User: The target is an anti-sigma factor antagonist from a Leptospiraceae bacterium: MSDSSLSIQKQESGGVTIVKVAGKLDAKTAPGLNNELKGLIAVGKVKLVIDMSGVSYIASAGVGTLKANLVAAKKASGDLRLAGLTSEVRDVLDVLGFTKLFVVTPSVADAMNGL

The starting design is a 75-residue minibinder: SAAKRLRRKLRAVLRTARPVAGNPAALQAIHDRLKQVLEDAGFSPESASSKAKSILDIPLAFPDIDLDKLDRLDQ

Structure prediction before any mutation:
Amino acid sequence: MSDSSLSIQKQESGGVTIVKVAGKLDAKTAPGLNNELKGLIAVGKVKLVIDMSGVSYIASAGVGTLKANLVAAKKASGDLRLAGLTSEVRDVLDVLGFTKLFVVTPSVADAMNGL
Amino acid sequence: SAAKRLRRKLRAVLRTARPVAGNPAALQAIHDRLKQVLEDAGFSPESASSKAKSILDIPLAFPDIDLDKLDRLDQ
């Protein structure tokens, strides 16, 4: 029995869609985020900043969701950027080289620069 | 640096995971070794356990991760 949860809040700012996520990003919660990101890209919102400041844990399904939607956003001439990684997530991604795939910034404001 | 040294230690342990991906007891032993490396680096038992779980899970799903290349990039 798992009690993992993820909250997802979206807002628009200057042609950029900011997706604030909080909780654990794992096999149980990643599908919900995937559905949200796919839906945004499908309606042309392809300049995406994921505010990761509330994410305490990431598993392979979460990494897969972020990578797949990065590829989709880039295909549509957009981008998917990560802002505010917690040390719990940043340390894991650094060990495995995943931080190099994304534009990773300390803040949402920084991630929006050049989008 | 301490961060680069920690990453090298963790990757050294991770190199042993792919050959035994189908063996739960061996994977548990690898998890415990990762946790110990993290605790020795100063992480709490809870943070070390959480990080070790994540660090072990992800490369099993992403076989293209090249740990030797990552170590070279950290040099």
């Amino acid at each position: 029995m798992s009690d993992s949860s993820l909250s997802i809040q979206k807002q628009e700012s200057g042609g950029v869609t900011i997706v604030k996520v909080a909780g654990k990003l794992d096999a149980k919660t990643a599908p919900g985020l995937n559905n949200e990101l796919k839906g945004l890209i499908a309606v042309g919102k392809v300049k995406l900043v994921i505010d990761m400041s509330g994410v305490s844990y990431i598993a392979s399904a979460g990494v897969g969701t972020l990578k797949a939607n990065l590829v989709a956003a880039k295909k549509a001439s957009g981008d998917l950027r990560l802002a505010g990684l917690t040390s719990e997530v940043r340390d894991v991604l650094d060990v495995l080289g995943f931080t190099k795939l994304f534009v990773v910034t300390p803040s949402v404001a920084d991630a929006m620069n050049g989008l | 640096s301490a961060a680069k040294r920690l990453r090298r230690k963790l990757r050294a342990v991770l190199r042993t995971a792919r050959p035994v991906a189908g063996n739960p007891a061996a994977l548990q032993a690898i998890h415990d070794r990762l946790k110990q490396v993290l605790e020795d680096a100063g992480f709490s038992p809870e943070s070390a356990s959480s990080k070790a779980k994540s660090i072990l899970d992800i490369p099993l799903a992403f076989p293209d991760i090249d740990l030797d290349k990552l170590d070279r990039l950290d040099q």

Where does it sit on the target?

Expert: It covers a hydrophobic patch formed by the target's Val63, Val92, Val95, Leu96 and Phe98, bordered by a loop carrying Tyr57 and by the acidic Glu88, Asp91 and Asp94. The binder's third helix supplies most of the contacts, joined by helix 1, helix 4 and the loop leading into helix 4. All structures and changes in binding described here are computational predictions, not measurements.

User: What happens with R11H and S47G in the binder?

Expert: This mutant ranks far worse than the starting design. Arg11, in binder helix 1, rests against target Val95 and hydrogen-bonds to the backbone of both Asp94 and Val95, whereas histidine keeps only the bond to Val95. In helix 3, glycine gives up Ser47's hydrogen bond to target Glu88. Either loss could matter, and the starting design remains the current lead.

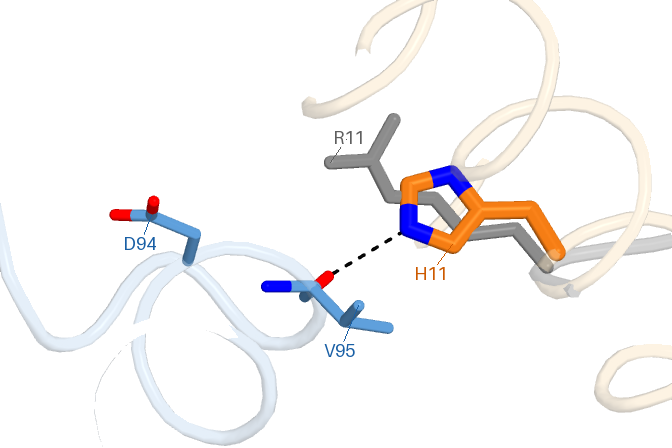
R11H is shown beside target Asp94 and Val95, with the old side chain gray, the new one orange and target residues blue. In every panel, a dashed line is a polar contact in that particular model; the text counts only contacts that most of the models share.

User: How about L38F with I55L?

Expert: The pair is computed to be favorable, and both mutations enter the current lead. In binder helix 3, Leu55 keeps isoleucine's contacts with target Val92 and Val95 and also reaches Leu96. Binder position 38, in helix 2, has no lasting contact with the target before or after. Leucine may fit the hydrophobic patch better, but Phe38 could act through the binder's own packing, so neither earns the credit alone.

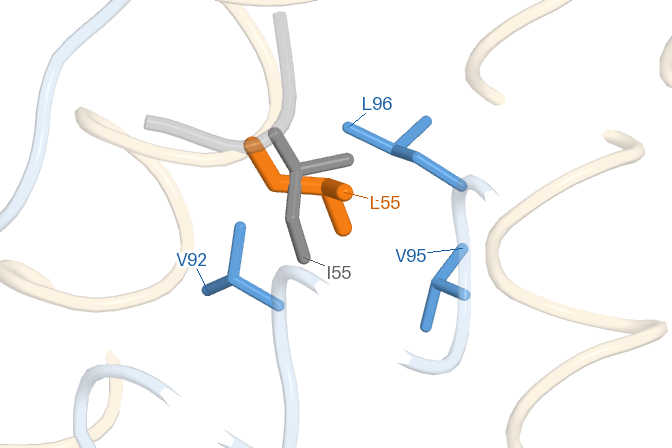
I55L is shown with target Val92, Val95 and Leu96.

User: What does L10V do?

Expert: It ranks about level with the current lead and is not kept. Leucine and valine at this position in binder helix 1 both lie against target Val95, so the smaller hydrophobic side chain seems sufficient.

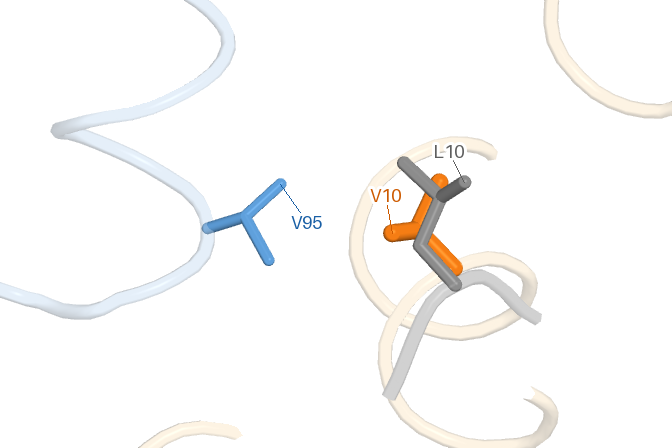
L10V appears next to target Val95.

User: And K53A?

Expert: The mutation is computed to be neutral, so Lys53 stays. This lysine in binder helix 3 leans on target Tyr57, which alanine hardly reaches. That contact apparently contributes little.

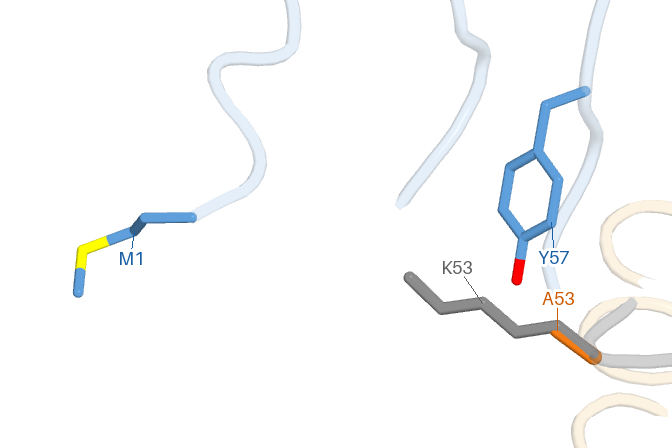
K53A is drawn with target Met1 and Tyr57.

User: What comes of combining R11M and F43Y?

Expert: Together they are computed to be strongly unfavorable. Binder Met11 still touches target Val95 but cannot donate arginine's hydrogen bond to its backbone. In a binder loop, Tyr43 gains a hydrogen bond to target Asp91, which Phe43 only grazes. The missing arginine is a plausible cause, although this mutant does not separate the two changes.

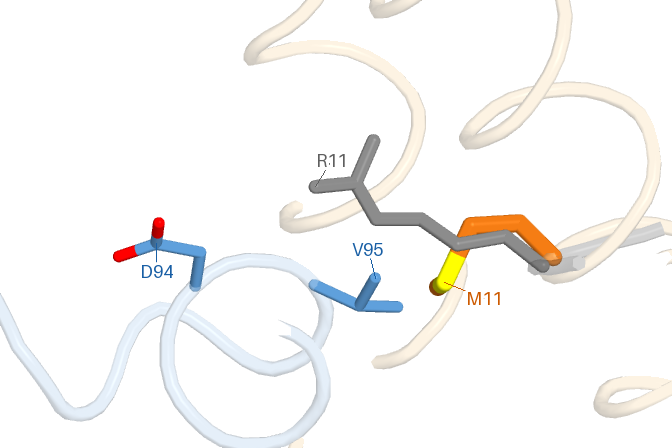
R11M is shown near target Asp94 and Val95.

User: How does R11G with L14A fare?

Expert: It ranks far below the current lead. The mutant has no reliably predicted placement on the target, so its contacts cannot be described. In binder helix 1, the mutations remove Arg11, which bonds to the backbone of target Val95, and trim Leu14, which skims target Val95 and Leu96. Glycine may also loosen the helix.

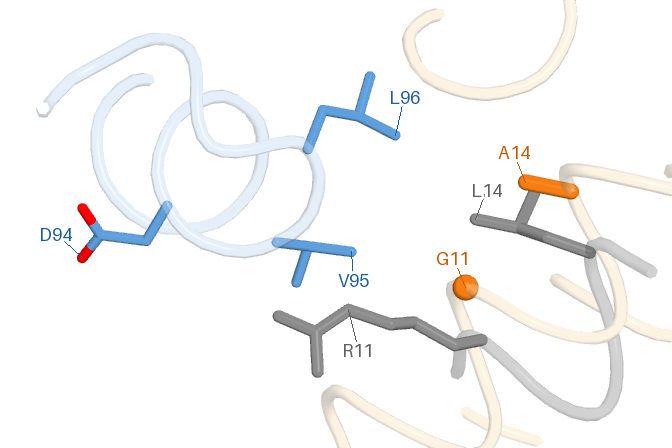
R11G and L14A are drawn with target Asp94, Val95 and Leu96.

User: What about R11S on its own?

Expert: This single mutation ranks far worse. Serine has no persistent contact with the target, losing both arginine's packing and its backbone hydrogen bond at target Val95. Nearby, binder Arg7 lets go of target Asp94, and binder Leu10 of Val95. The cost here belongs to position 11, and suggests that arginine's long reach anchors helix 1 to the target.

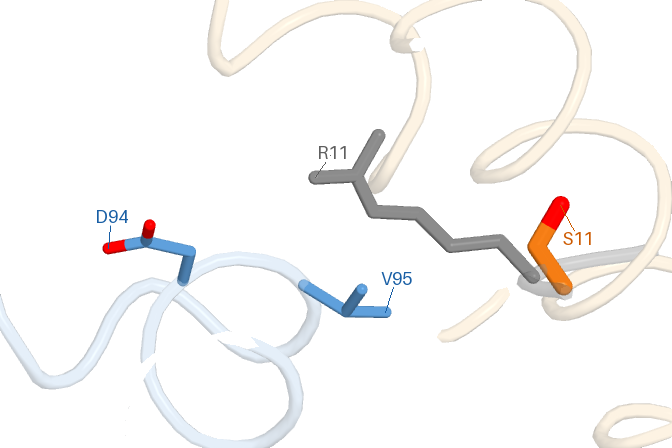
R11S appears beside target Asp94 and Val95.

User: What is the result for F43K plus F62W?

Expert: The combination is computed to be highly unfavorable. Phe62, in the binder loop after helix 3, nestles against target Ser60, Val63 and Phe98, but neither Trp62 nor Lys43 holds a contact with the target. Binder Lys51 also loses its hydrogen bonds to target Ser87 and its salt bridge to Glu88. Tryptophan may be too bulky here, though Lys43 could share the blame.

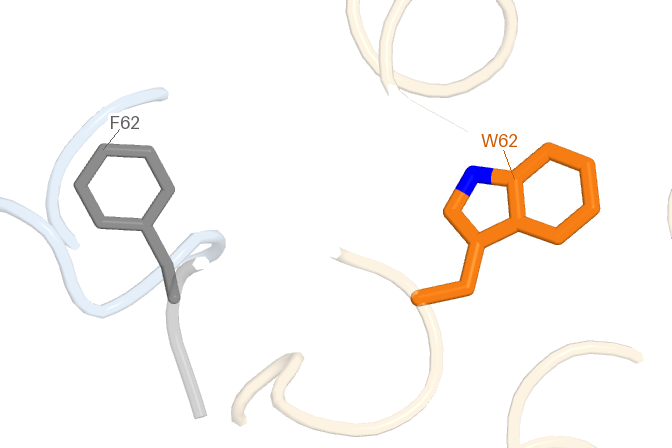
F62W is shown with the old binder laid onto the new pose and no target residue near enough to draw.

User: How does S54F compare?

Expert: It ranks much worse than the current lead. Ser54, in binder helix 3, fits against target Tyr57 and Val92 and hydrogen-bonds to the backbone of target Ile58. Phenylalanine touches the target's Ile58, Ala59, Val63, Val92 and Leu93, but forfeits that bond and the Tyr57 contact. Neighboring binder contacts shift too, suggesting that the ring disturbs a close fit despite its added hydrophobic surface.

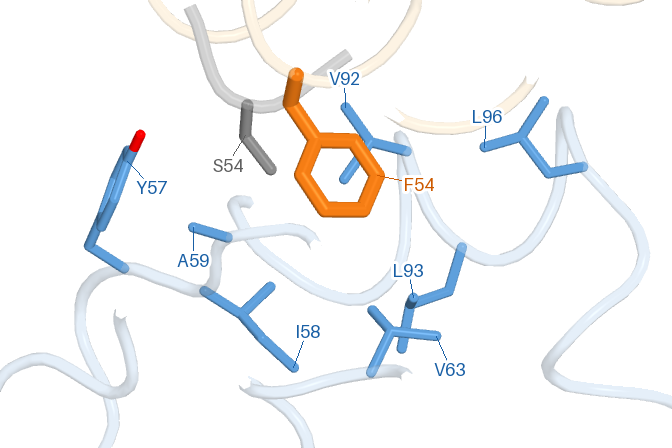
S54F is drawn among target Tyr57, Ile58, Ala59, Val63, Val92, Leu93 and Leu96.

User: And F62E?

Expert: That mutation is computed to be unfavorable. Binder Glu62 forms a salt bridge with target Lys67 and still meets Phe98, but loses the ring's contacts with target Ser60 and Val63. A charge pair, which competes with water, probably does not repay the lost packing.

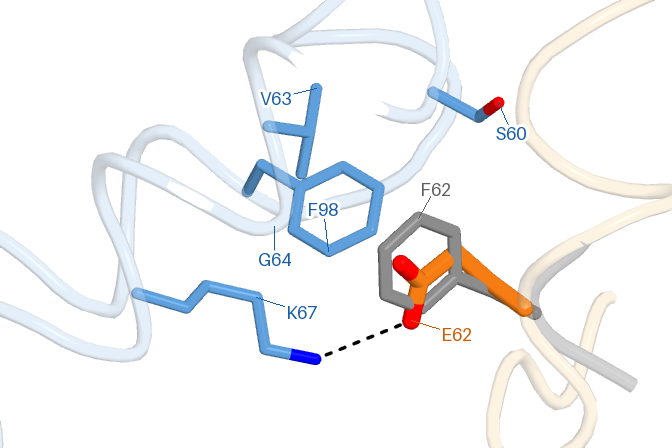
F62E is shown with target Ser60, Val63, Gly64, Lys67 and Phe98.

User: What do R11P and A61L do together?

Expert: They rank far worse, and the prediction gives no trustworthy arrangement of the complex. Proline removes binder Arg11's hydrogen bond to target Val95 and tends to disrupt helices. Binder Ala61, in helix 3, only brushes target Ser60, and what leucine does there cannot be told from this mutant.

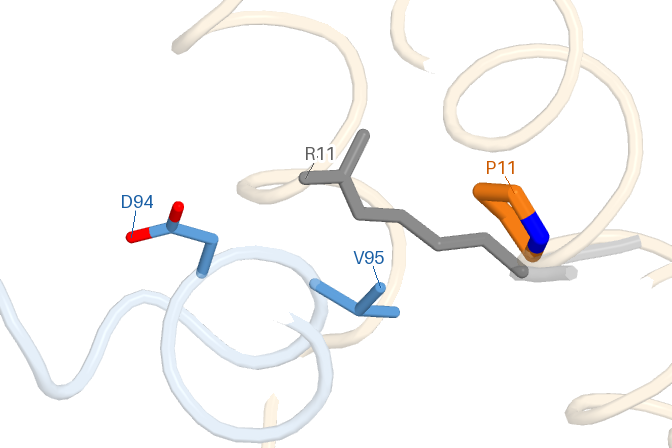
R11P appears near target Asp94 and Val95, with the mutant laid onto the earlier design's pose.

User: What about D57Y?

Expert: Its ranking is essentially unchanged, and the current lead keeps Asp57. This residue in binder helix 3 touches target Ala59 and hydrogen-bonds to the backbone and side chain of Ser60, while tyrosine makes no stable contact. The contacts do not explain why losing those bonds costs so little.

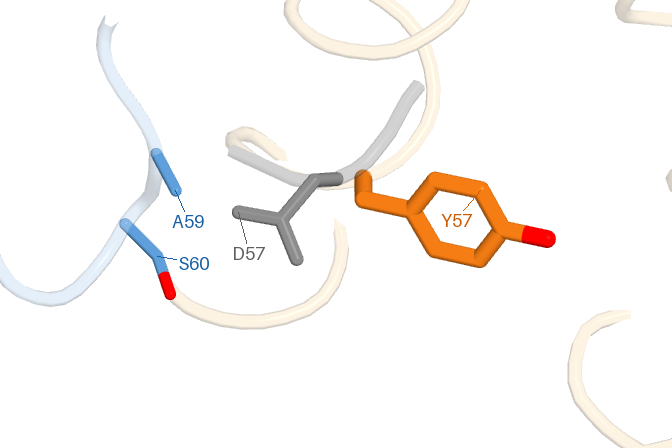
D57Y is drawn beside target Ala59 and Ser60.

User: How do I65M and L67V turn out?

Expert: This pair is computed to be very unfavorable. In the binder loop, Met65 meets target Leu96 and Phe98 just as isoleucine does, and position 67 in binder helix 4 stays off the target with either residue. The interface offers no clear explanation, though altered packing within the binder is possible.

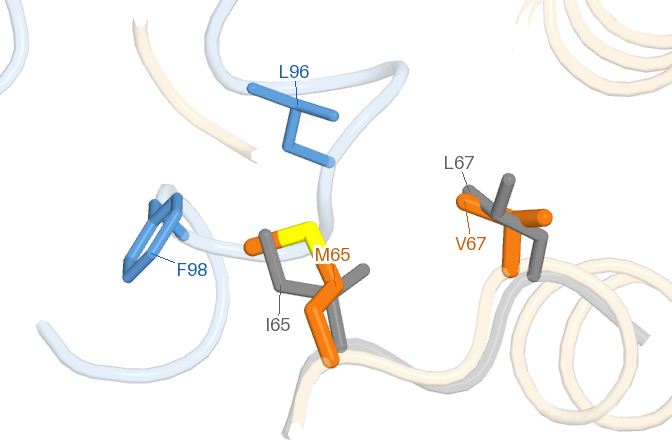
I65M and L67V are shown with target Leu96 and Phe98.

User: What does K53L give?

Expert: It ranks on a par with the current lead and is not adopted. Binder Leu53 lies against target Tyr57 as lysine does. Since alanine is also neutral, neither charge nor length seems to matter much here.

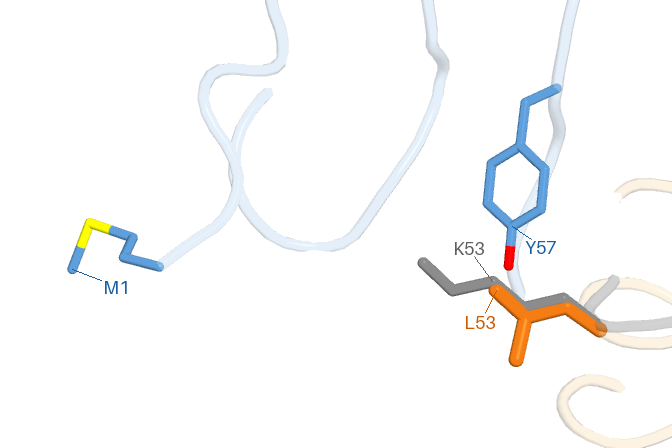
K53L appears with target Met1 and Tyr57.

User: And L10I together with L70F?

Expert: The mutant ranks far worse. Binder Ile10 retains the contact with target Val95, while Phe70, in helix 4, keeps leucine's contacts with target Leu96 and Gly97 and adds Lys100. Elsewhere, binder Lys51 loses its hydrogen bonds to target Ser87. The binder may sit differently, but these mixed gains and losses do not clearly account for the drop or single out either mutation.

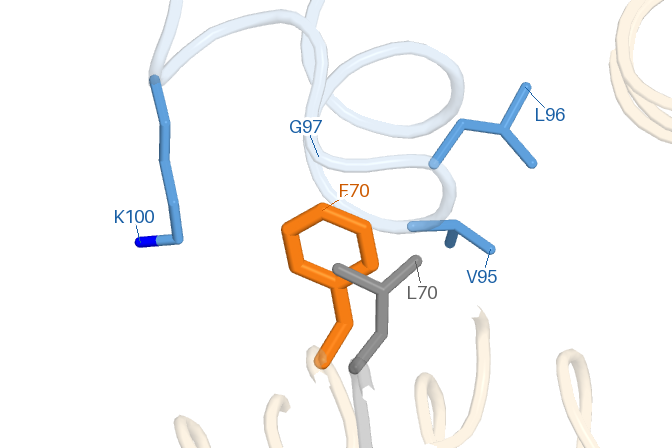
L70F is drawn with target Val95, Leu96, Gly97 and Lys100.

User: What happens with P59F?

Expert: It ranks better, so Phe59 joins Phe38 and Leu55 in the current lead. Both proline and phenylalanine contact target Leu96, and the neighboring binder Ile58 gains a contact with the target's own Ile58. Replacing proline restores a backbone NH in helix 3 and supplies a larger hydrophobic side chain, either of which might seat the helix better.

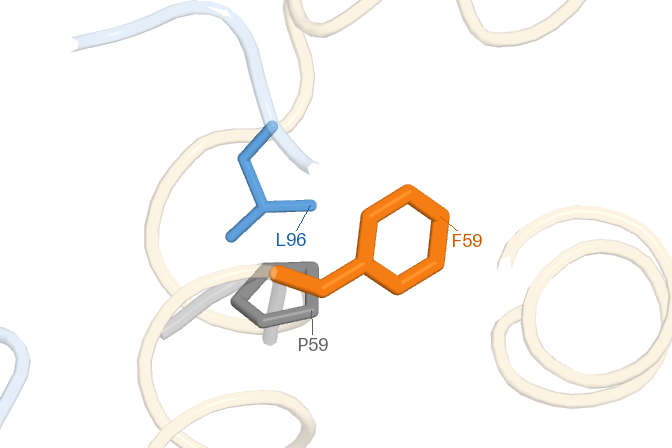
P59F is shown against target Leu96.

User: How about S50E with L55I?

Expert: The two are computed to be neutral together, and neither is carried forward. In binder helix 3, Glu50 settles against target Tyr57, which serine scarcely reaches. Returning to Ile55 keeps target Val92 and Val95 but drops Leu96. The effects may cancel, or both may be small.

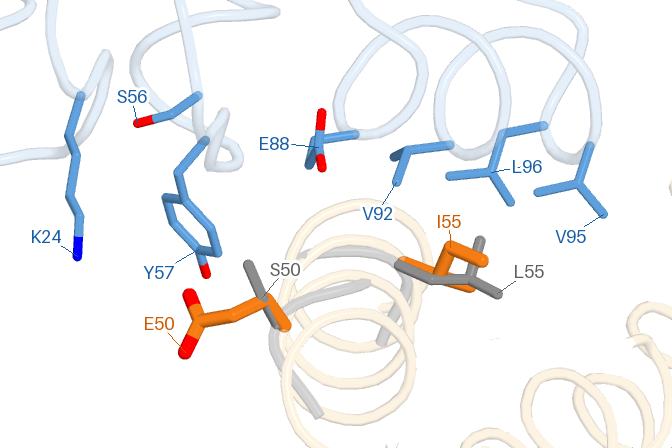
L55I and S50E appear with target residues including Tyr57, Glu88, Val92, Val95 and Leu96.

User: What does L70V do?

Expert: It ranks about the same, so Leu70 remains. Valine in binder helix 4 preserves the contacts with target Leu96 and Gly97, suggesting that a smaller aliphatic group covers this spot adequately.

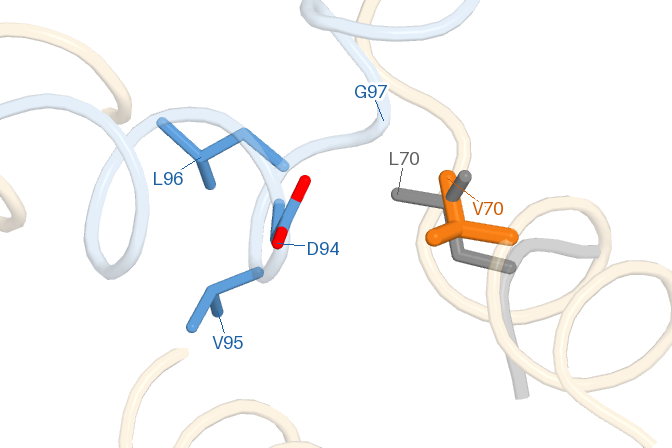
L70V is drawn beside target Asp94, Val95, Leu96 and Gly97.

User: And R11W with S54Y?

Expert: That mutant is computed to be strongly unfavorable. In the current lead, binder Arg11 bonds to the backbone of target Asp94 and Val95. Tryptophan keeps only the Val95 bond, and binder Arg7 loses contact with both residues. Binder Tyr54 touches target Tyr57, Glu88 and Val92 but lacks serine's bond to the backbone of target Ile58. Both positions suffer when mutated alone, so both may contribute.

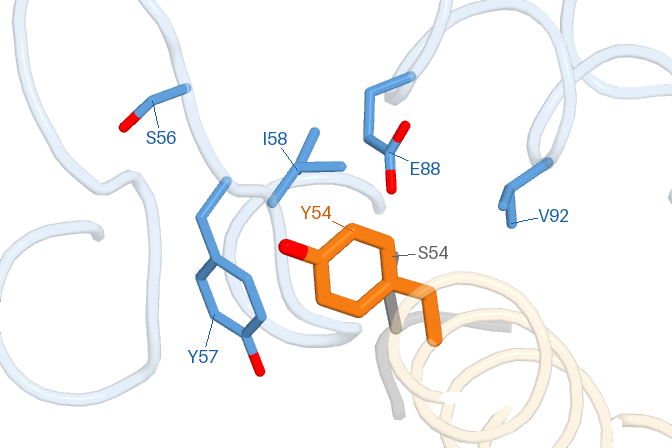
S54Y is shown with target Ser56, Tyr57, Ile58, Glu88 and Val92.

User: Which design comes out on top?

Expert: The one carrying L38F, I55L and P59F ranks far better than the start and has a confidently predicted interface. Its sequence is: SAAKRLRRKLRAVLRTARPVAGNPAALQAIHDRLKQVFEDAGFSPESASSKAKSLLDIFLAFPDIDLDKLDRLDQ

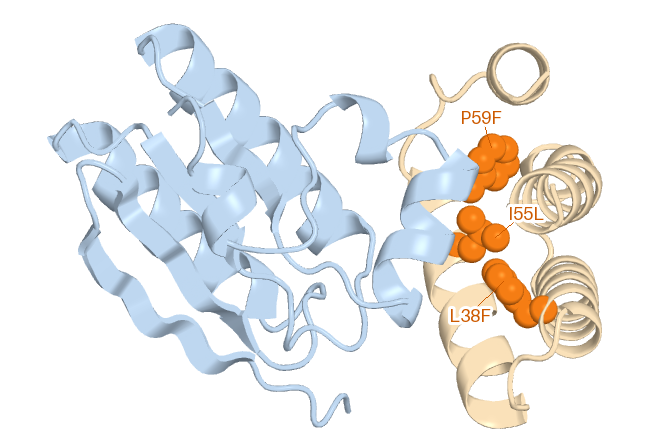
The whole final complex is shown with the target pale blue, the binder pale orange and the side chains that differ from the start as orange spheres.

User: What does this target want from a binder?

Expert: The predictions favor hydrophobic coverage of the target's Val63, Val92, Val95, Leu96 and Phe98, supplied by the binder's Leu55, Ile58, Phe59, Phe62, Ile65 and Leu70. Phenylalanine is preferred over proline at binder position 59 and over glutamate at 62, while the gain with Leu55 is seen only alongside Phe38.

Around that patch, they favor side chains that hydrogen-bond to the target's backbone: a long arginine at binder position 11 for target Asp94 and Val95, and a small serine at 54 for target Ile58. Binder Lys51 pairs with target Glu88 and Asp91, which suggests keeping a positive charge there, although no mutant tests it. The binder tolerates valine at 10 or 70, alanine or leucine at 53, and tyrosine at 57.

The predictions argue against replacing binder Arg11, putting an aromatic ring at 54, or trading Phe62's packing for a salt bridge. They also disfavor F43K with F62W, I65M with L67V, and L10I with L70F, though only as pairs. Extra contacts alone do not ensure better predicted binding, especially when they come at the cost of the backbone hydrogen bonds made by Arg11 and Ser54.